The binder covers a mostly helical face of an HPr domain-containing protein from Bacillaceae. Leucines lie at the middle of this face, with polar side chains around them and strands along one edge. The binder is an antibody Fv with a heavy chain (HC) and a light chain (LC).

Target sequence: MKTYFMIQEKIKPAWIQEMVIKANEFEKCQIYLECNALRINAKSQLSMSLLNGMQGVCCVSAHGENSRTAVDALRSLGTKVLN

Starting Fv: VH: EVQLVQSGPELKKPGASVKVSCKASGYTFTSSFRNWVRQAPGQGLEWMGWIYIGTGKPTYADDFKGRFVFSLDTSVSTAYLQISSLKAEDTAVYYCERFPLYNNWGQGTLVTVSS VL: DIQVTQSPSSLSASVGDRVTITCITSTDDGNIINWYQQKPGKVPKLLISGNSHLQPGVPSRFSGSGSGTDFTLTISSLQPEDVATYYCLQFLDDLATFGQGTKVEIK

The predicted pose of the binder on its target:
């Protein structure tokens, strides 16, 4: 399961932290975020920190239980403007 | 300007403890990783682990699980490395680094352990 | 366990030569490589983050590339000020490992 979304402002630490927290709510689901040629485990705070300052089109993909719900939740959260 | 300033050199005897500080300035302390890196005399860089500033959760490399403890004092924007039961092989320069996207290194802290 | 093999351990080259340093990872699980330079008696310096992102103030003769398990640092035209030891740092999720280093000298 995967979907695309646009990040219109540069990614900030608050955005990263909320995405990681949300991704970890899906315990039986592998979730990846692909932005600017990086494929990143969305549950990893360290790996997700590489996105700081990036913007543009991202792809979220999920595999496992509740993968559609996971993709939808992360897409919805990822399109919000966070400081 | 982002700076990481470490505490000064330490001369210790075997069995003692040491606490190295790494004070950050020039950016928001709460949303980064502080990497700890060791370099023994004449040797390469060795990853010790990191602490996530946002939660205070440390992660240690296998060889550094035990006598090595990372901690934070967010009120003074400072990360700490504590080494207990010092051994001669702990003699090294210890670096802190703002990880993983930034070129911000502390100046290094020489810890010398000798009788 | 993550493991990385950096090669060569040392090299000697002439000013103007193209230099290539390689890091090979033990798995292909989304590895991320940072490259560091350490000049004699100095603190390490980040050159390249996230496999290929050149840091501000780093000369354009430095580049990072690679995919899967094979990653390279290239100096397109070696300069005298590039005498240093170079390290890759592989990280994956919560763990990291330095390569053993490559000492670069001028002939």
């Amino acid at each position: 399961m995967k979907t695309y979304f646009m990040i219109q402002e540069k990614i900030k630490p608050a955005w990263i932290q909320e995405m990681v927290i949300k991704a970890n709510e899906f315990e039986k689901c592998q979730i990846y975020l692909e932005c600017n040629a990086l494929r990143i485990n969305a549950k990893s705070q360290l790996s997700m920190s590489l996105l700081n300052g990036m913007q543009g089109v991202c792809c979220v993909s999920a595999h496992g239980e509740n993968s559609r719900t996971a993709v939808d939740a992360l897409r919805s959260l990822g399109t919000k403007v966070l400081n | 300007e982002v700076q990481l300033v470490q505490s000064g050199p330490e001369l210790k005897k075997p069995g003692a403890s040491v606490k190295v500080s790494c004070k950050a300035s020039g950016y928001t302390f709460t949303s980064s990783f502080r990497n700890w890196v060791r370099q023994a005399p004449g040797q390469g860089l060795e990853w010790m682990g990191w602490i996530y500033i946002g939660t205070g959760k440390p992660t240690y490399a296998d060889d550094f699980k035990g006598r090595f403890v990372f901690s934070l004092d967010t009120s003074v924007s400072t990360a700490y490395l504590q080494i207990s039961s010092l051994k001669a092989e702990d003699t090294a320069v210890y670096y802190c680094e703002r990880f993983p996207l930034y070129n911000n290194w502390g100046q290094g802290t020489l810890v010398t352990v000798s009788s | 366990d993550i493991q990385v093999t950096q090669s060569p351990s040392s090299l000697s080259a002439s000013v103007g030569d193209r230099v290539t340093i390689t890091c090979i990872t033990s798995t292909d699980d989304g590895n991320i490589i940072n490259w560091y330079q350490q000049k004699p008696g100095k603190v390490p310096k980040l050159l390249i983050s996230g496999n290929s992102h050149l840091q501000p103030g780093v000369p354009s003769r430095f580049s990072g590339s690679g995919s899967g398990t094979d990653f390279t640092l290239t100096i397109s035209s070696l300069q005298p000020e590039d005498v240093a030891t170079y390290y890759c740092l592989q990280f994956l999720d919560d763990l990291a490992t330095f390569g053993q280093g490559t000492k670069v000298e001028i002939k």

Numbering runs sequentially along each chain, and residues without an HC or LC label belong to the target. Every structure here is a computer model, and every effect on binding is predicted from those models, not measured. Each mutant is made from the parent, the best design so far, and compared with it.

In the starting design, HC F33, HC W50, HC F99, HC P100 and LC F91 surround L46, while HC P100, HC L101, LC I32 and LC F91 cover L50. At the rim, HC Y52 hydrogen-bonds to Q45, HC Y102 hydrogen-bonds to N52, and HC S31 rests on P13.

HC F29→S/HC Y52→L/LC F91→Y is predicted to diminish binding. HC F29 has no steady target contact in the parent, but it may support CDR-H1. Leucine cannot keep the hydrogen bond from HC Y52 to Q45, and tyrosine adds a hydroxyl to the LC ring that lies against L46 and L50. The mutant has no reliable modelled pose, so these explanations are inferred from the parent.

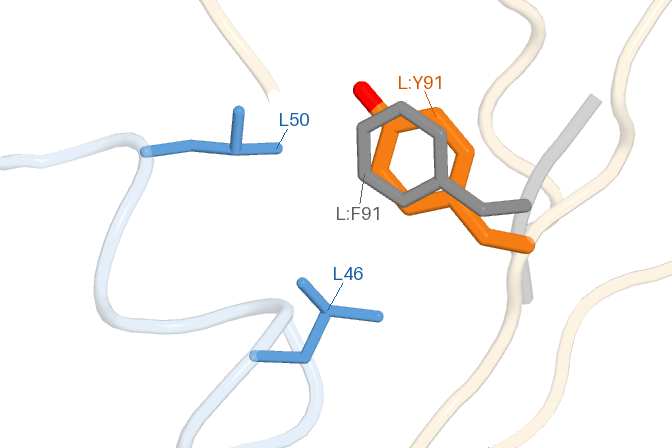
LC F91→Y beside target L46 and L50, with the old side chain in gray, the new one in orange and target residues in blue. The close-ups each come from a single predicted structure, whose polar contacts are dashed; only those that persist from model to model count as bonds in the text.

With HC S31→R/HC P100→R/LC D93→P, the modelled interaction gets weaker. Long, charged arginines replace the serine on P13 and the proline on L46 and L50, where burying a charge would probably be costly. LC D93 only grazes N41, S44, L46 and S47, though proline could reshape its loop. The mutant's placement is too uncertain to separate these effects.

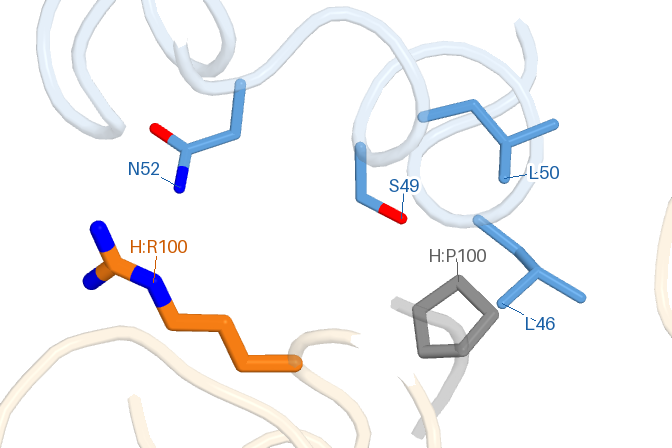
HC P100→R, laid onto the parent's pose, near target L46, S49, L50 and N52.

LC F91→Y/LC D93→N also weakens the modelled interaction. The chemical changes are small: a hydroxyl is added next to L46 and L50, and a charge is removed near N41, S44 and S47. No trustworthy pose emerges. Tyrosine at LC 91 recurs in a weaker mutant, which suggests a poor match to the leucines, although it is not tested alone.

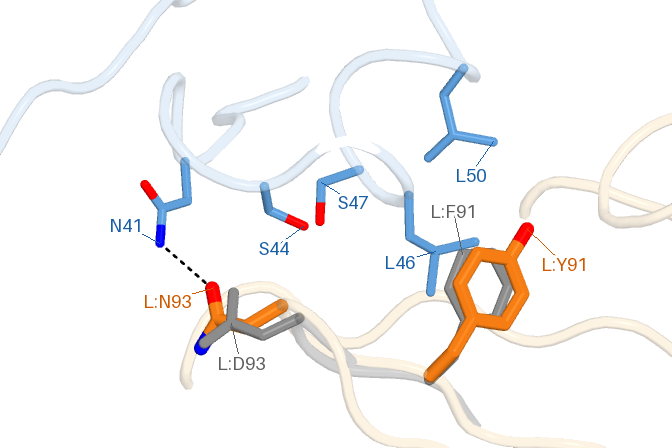
LC F91→Y and LC D93→N with target N41, S44, L46, S47 and L50.

HC L101→F/LC G50→D is predicted to reduce binding. HC L101 sits against L50 and N52, where a rigid ring may fit less easily. LC G50 just brushes L38, so aspartate would bring bulk and charge toward a hydrophobic side chain. Both ideas remain tentative because the model cannot place this mutant with confidence.

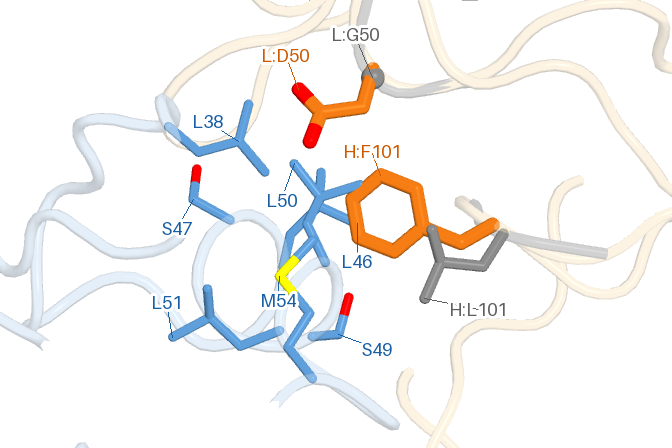
HC L101→F and LC G50→D, laid onto the parent's pose, with target residues including L38, S49, L50 and M54.

The modelled interaction gets weaker with HC Y52→D/HC P100→T, and the pose is again uncertain. Aspartate removes the ring that lies along Q45 and introduces a charge. Threonine puts a branched, polar side chain where proline meets L46 and L50. Either could be responsible, and the starting design remains the parent.

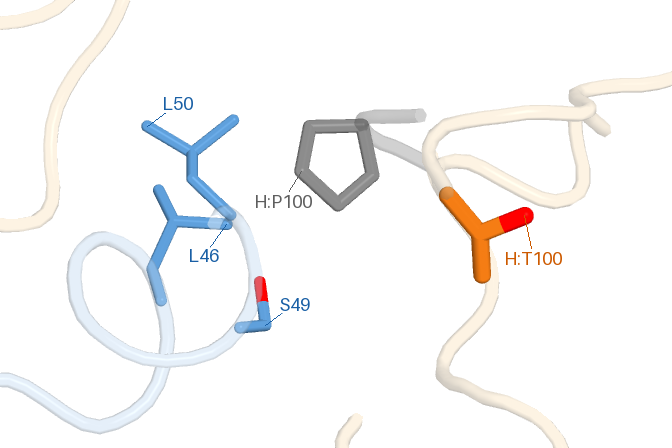
HC P100→T, laid onto the parent's pose, beside target L46, S49 and L50.

HC F33→V/HC P100→G is predicted to boost binding. Both new residues make less contact than the old ones: HC V33 only skims Q45, L46 and S49, and HC G100 scarcely reaches S49. HC L101 also loses L50, and HC Y102 loses its hydrogen bond to N52. In return, HC W50 packs against Q45, HC Y52 reaches and hydrogen-bonds to Q17, and LC D93 now hydrogen-bonds to N41, with backbone hydrogen bonds to S44 and S47. Less bulk and a more flexible CDR-H3 may let the target settle differently between the chains. Both replacements are carried into the new parent.

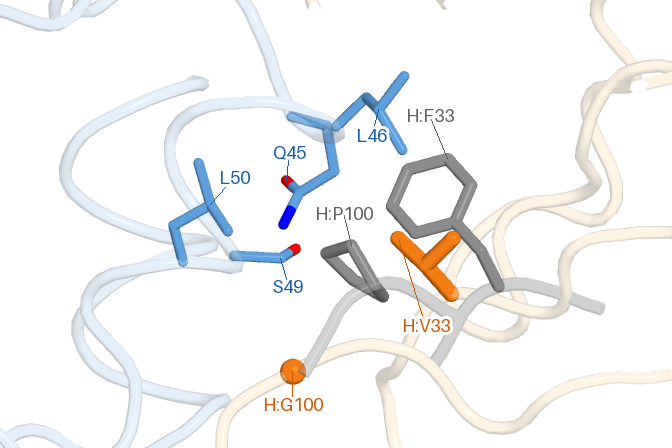
HC F33→V and HC P100→G with target Q45, L46, S49 and L50.

HC L101→V/LC D93→K makes the modelled interaction much weaker. Valine shortens the side chain that now touches N52 and G53. Lysine reverses the charge at LC 93 and is far longer than the aspartate fitted against N41, S44 and S47. Disruption of that polar network is a plausible cause, but there is no dependable pose to confirm it.

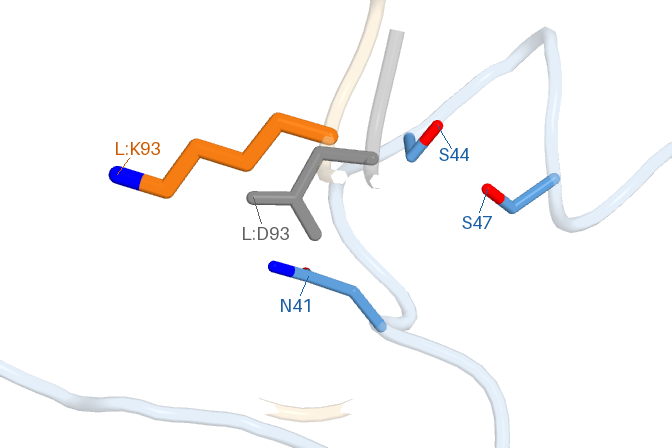
LC D93→K near target N41, S44 and S47.

LC F91→S/LC D93→L is predicted to diminish binding sharply. Serine takes away the hydrophobic cover that LC F91 gives L46, while leucine offers no side-chain hydrogen bonding at the polar site around N41. CDR-L3 thus appears mismatched to both of its target patches, and the model finds no convincing arrangement.

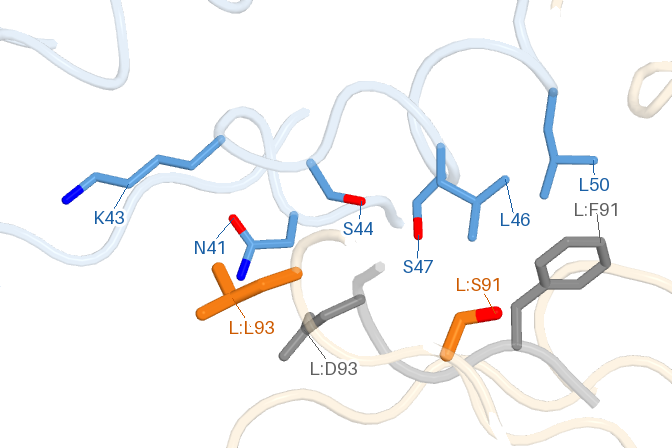
LC F91→S and LC D93→L with target residues including N41, S44, L46 and S47.

For HC V33→A/LC I32→P/LC N34→D, the predicted loss of binding is large. Alanine further trims a residue already in marginal contact with Q45, L46 and S49. Proline replaces the isoleucine packed against L50 and constrains CDR-L1, while aspartate puts a charge at a position that grazes the same leucine. With no reliable pose, a poorer environment for L50 is only a likely explanation.

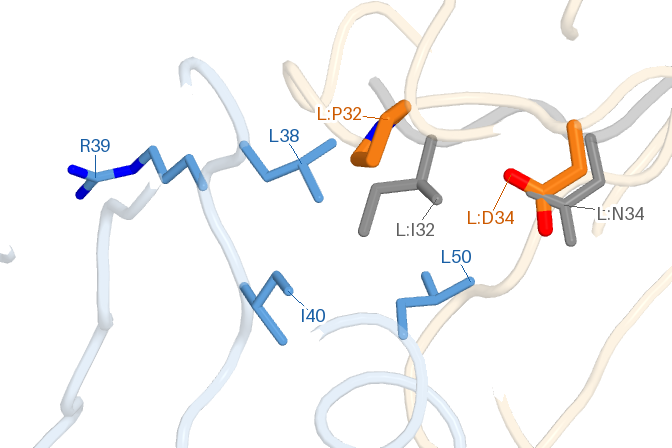
LC I32→P and LC N34→D, laid onto the parent's pose, near target L38, R39, I40 and L50.

HC L101→R/LC N31→S leaves the modelled interaction essentially unchanged. The arginine packs against N52 and M54, where leucine meets N52 and G53, and neither residue at LC 31 contacts the target steadily. HC V33 gains packing on Q45, but HC F99 loses S49 and L50, and LC H53 loses M54. The gains and losses may cancel, and the parent is retained.

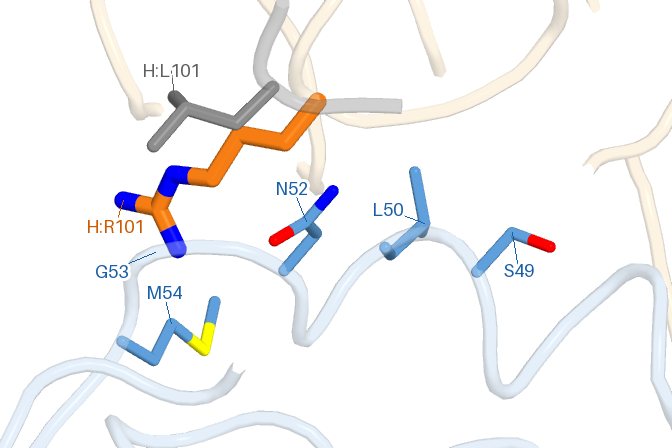
HC L101→R beside target S49, L50, N52, G53 and M54.

The modelled interaction gets stronger with HC L101→R/LC H53→F. Here HC R101 lies against L50 and M54, and its backbone hydrogen-bonds to the backbone of S49. Arginine's long aliphatic stem can cover hydrophobic residues while its charged tip stays exposed. LC F53 has no steady target contact, whereas the histidine touches M54. Because the same arginine brings no gain alongside LC N31→S, the accompanying replacement seems to matter, though the contacts do not show why. This mutant becomes the parent.

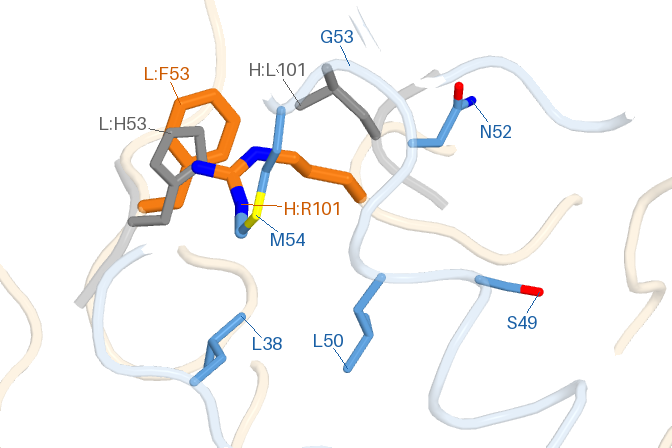
HC L101→R and LC H53→F with target residues including L38, S49, L50 and M54.

HC V33→S/HC R101→Y is predicted to diminish binding greatly. HC Y101 only brushes S49, L50, N52 and M54, and the backbone hydrogen bond to S49 disappears. HC S33 remains loosely near L46 and S49 but offers less hydrophobic surface than valine. New packing by HC Y102 on N52 and G53, and by LC F53 on M54, apparently cannot make up for these losses.

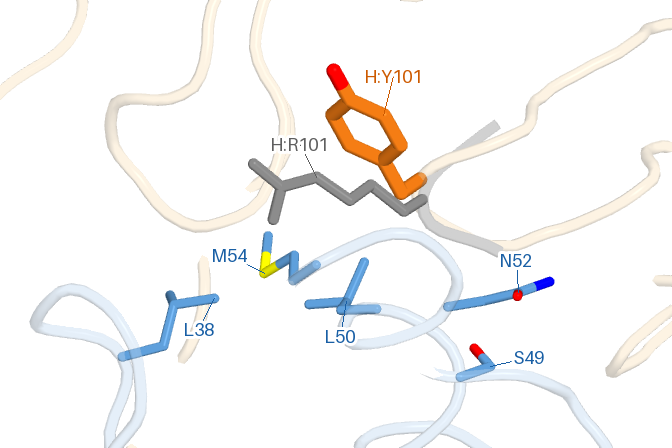
HC R101→Y near target L38, S49, L50, N52 and M54.

HC R101→S/LC F91→R leaves the modelled interaction far weaker, with no settled pose. Serine is too short to reproduce the arginine's reach across L50 and M54. At LC 91, a charged group replaces the ring against L46. Arginine probably suits the edge of this leucine patch better than its center, although the two replacements cannot be judged separately.

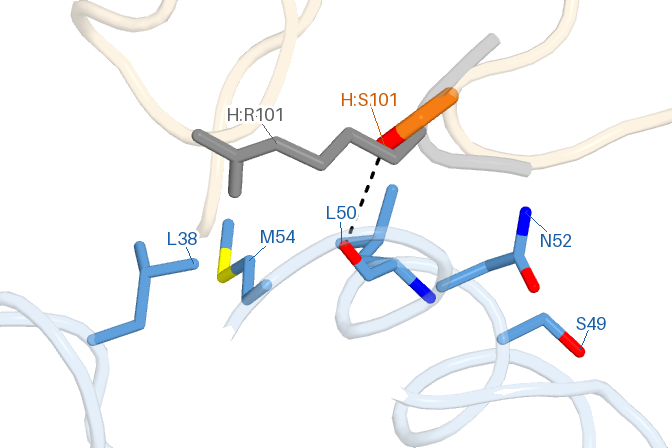
HC R101→S near target L38, S49, L50, N52 and M54.

A large drop in binding is predicted for HC F99→Y/HC Y102→N. HC F99 packs against L46, S49 and L50, but the tyrosine keeps only S49 and L50, and the binder shifts on the target. HC N102 loses the tyrosine's slight contact with N52 and G53. The added hydroxyl at HC 99 may be hard to accommodate near L46, or the lost ring at HC 102 may help shape the loop.

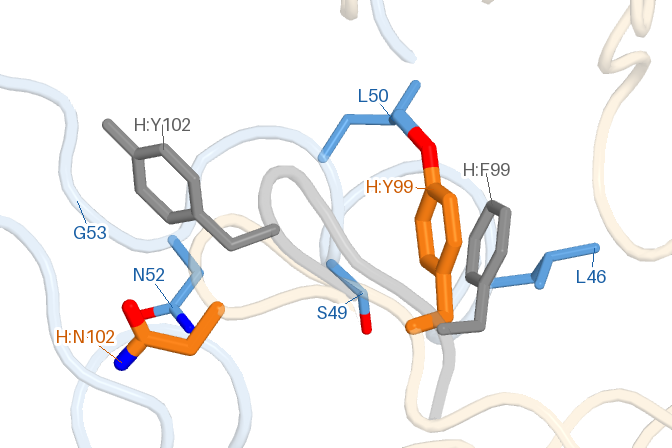
HC F99→Y and HC Y102→N with target L46, S49, L50, N52 and G53.

With HC T30→N/LC D94→G, the modelled interaction gets much weaker. HC T30 makes no steady target contact, whereas LC D94 both packs against and hydrogen-bonds to S44. Glycine removes the carboxylate and loosens CDR-L3, making it the likelier cause, though the mutant cannot be positioned reliably.

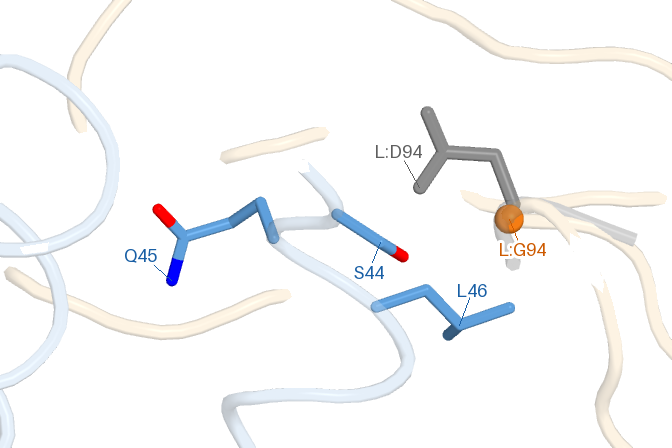
LC D94→G, laid onto the parent's pose, beside target S44, Q45 and L46.

HC Y52→S/HC G100→N/LC F91→I is predicted to boost binding greatly. HC S52 gives up the tyrosine's contacts with Q17 and hydrogen-bonds to Q45. HC N100 packs against N52, where glycine only grazes S49 and L50. LC I91 keeps L46 covered and adds S47. Elsewhere, HC V33 packs against Q45 and LC D94 gains a backbone hydrogen bond to S44. Smaller side chains at HC 52 and LC 91 may allow a closer fit, but the gain belongs to the three replacements together, and all are kept.

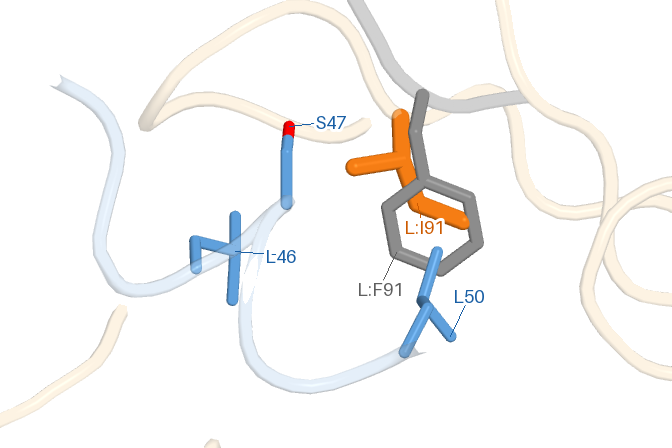
LC F91→I beside target L46, S47 and L50.

That mutant is the best design overall, with a confidently modelled interface and much stronger predicted binding than the starting Fv. It carries HC F33→V/HC Y52→S/HC P100→N/HC L101→R/LC H53→F/LC F91→I.

Final Fv: VH: EVQLVQSGPELKKPGASVKVSCKASGYTFTSSVRNWVRQAPGQGLEWMGWISIGTGKPTYADDFKGRFVFSLDTSVSTAYLQISSLKAEDTAVYYCERFNRYNNWGQGTLVTVSS VL: DIQVTQSPSSLSASVGDRVTITCITSTDDGNIINWYQQKPGKVPKLLISGNSFLQPGVPSRFSGSGSGTDFTLTISSLQPEDVATYYCLQILDDLATFGQGTKVEIK

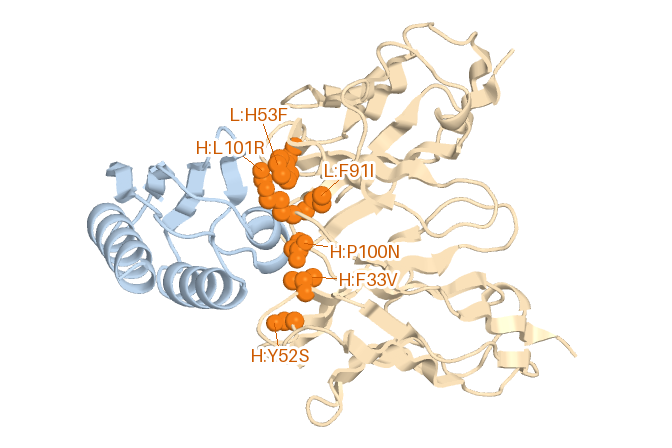
The whole final complex, with the target in pale blue, the binder in pale orange and side chains that differ from the start as orange spheres.

The predictions favor hydrophobic cover over L46 and L50, with aromatic rings at HC W50 and HC F99 and branched aliphatic side chains at HC V33, LC I32 and LC I91. LC I32 also reaches L38 and I40. Around this core they favor short polar residues: HC S52 for Q45, HC N100 against N52, LC D93 for N41, S44 and S47, and LC D94 for S44 and the backbone of Q45 and L46. The edge formed by L50, N52 and M54 suits the long, flexible HC R101, whose backbone pairs with that of S49.

The same predictions argue against hydroxyls or charges at LC 91, tyrosine at HC 99, anything smaller than valine at HC 33, short or aromatic replacements at HC 101, and loss of either CDR-L3 aspartate. Since every mutant combines replacements, these preferences are best supported as a set, in which a close fit around the leucines appears to matter more than side-chain bulk.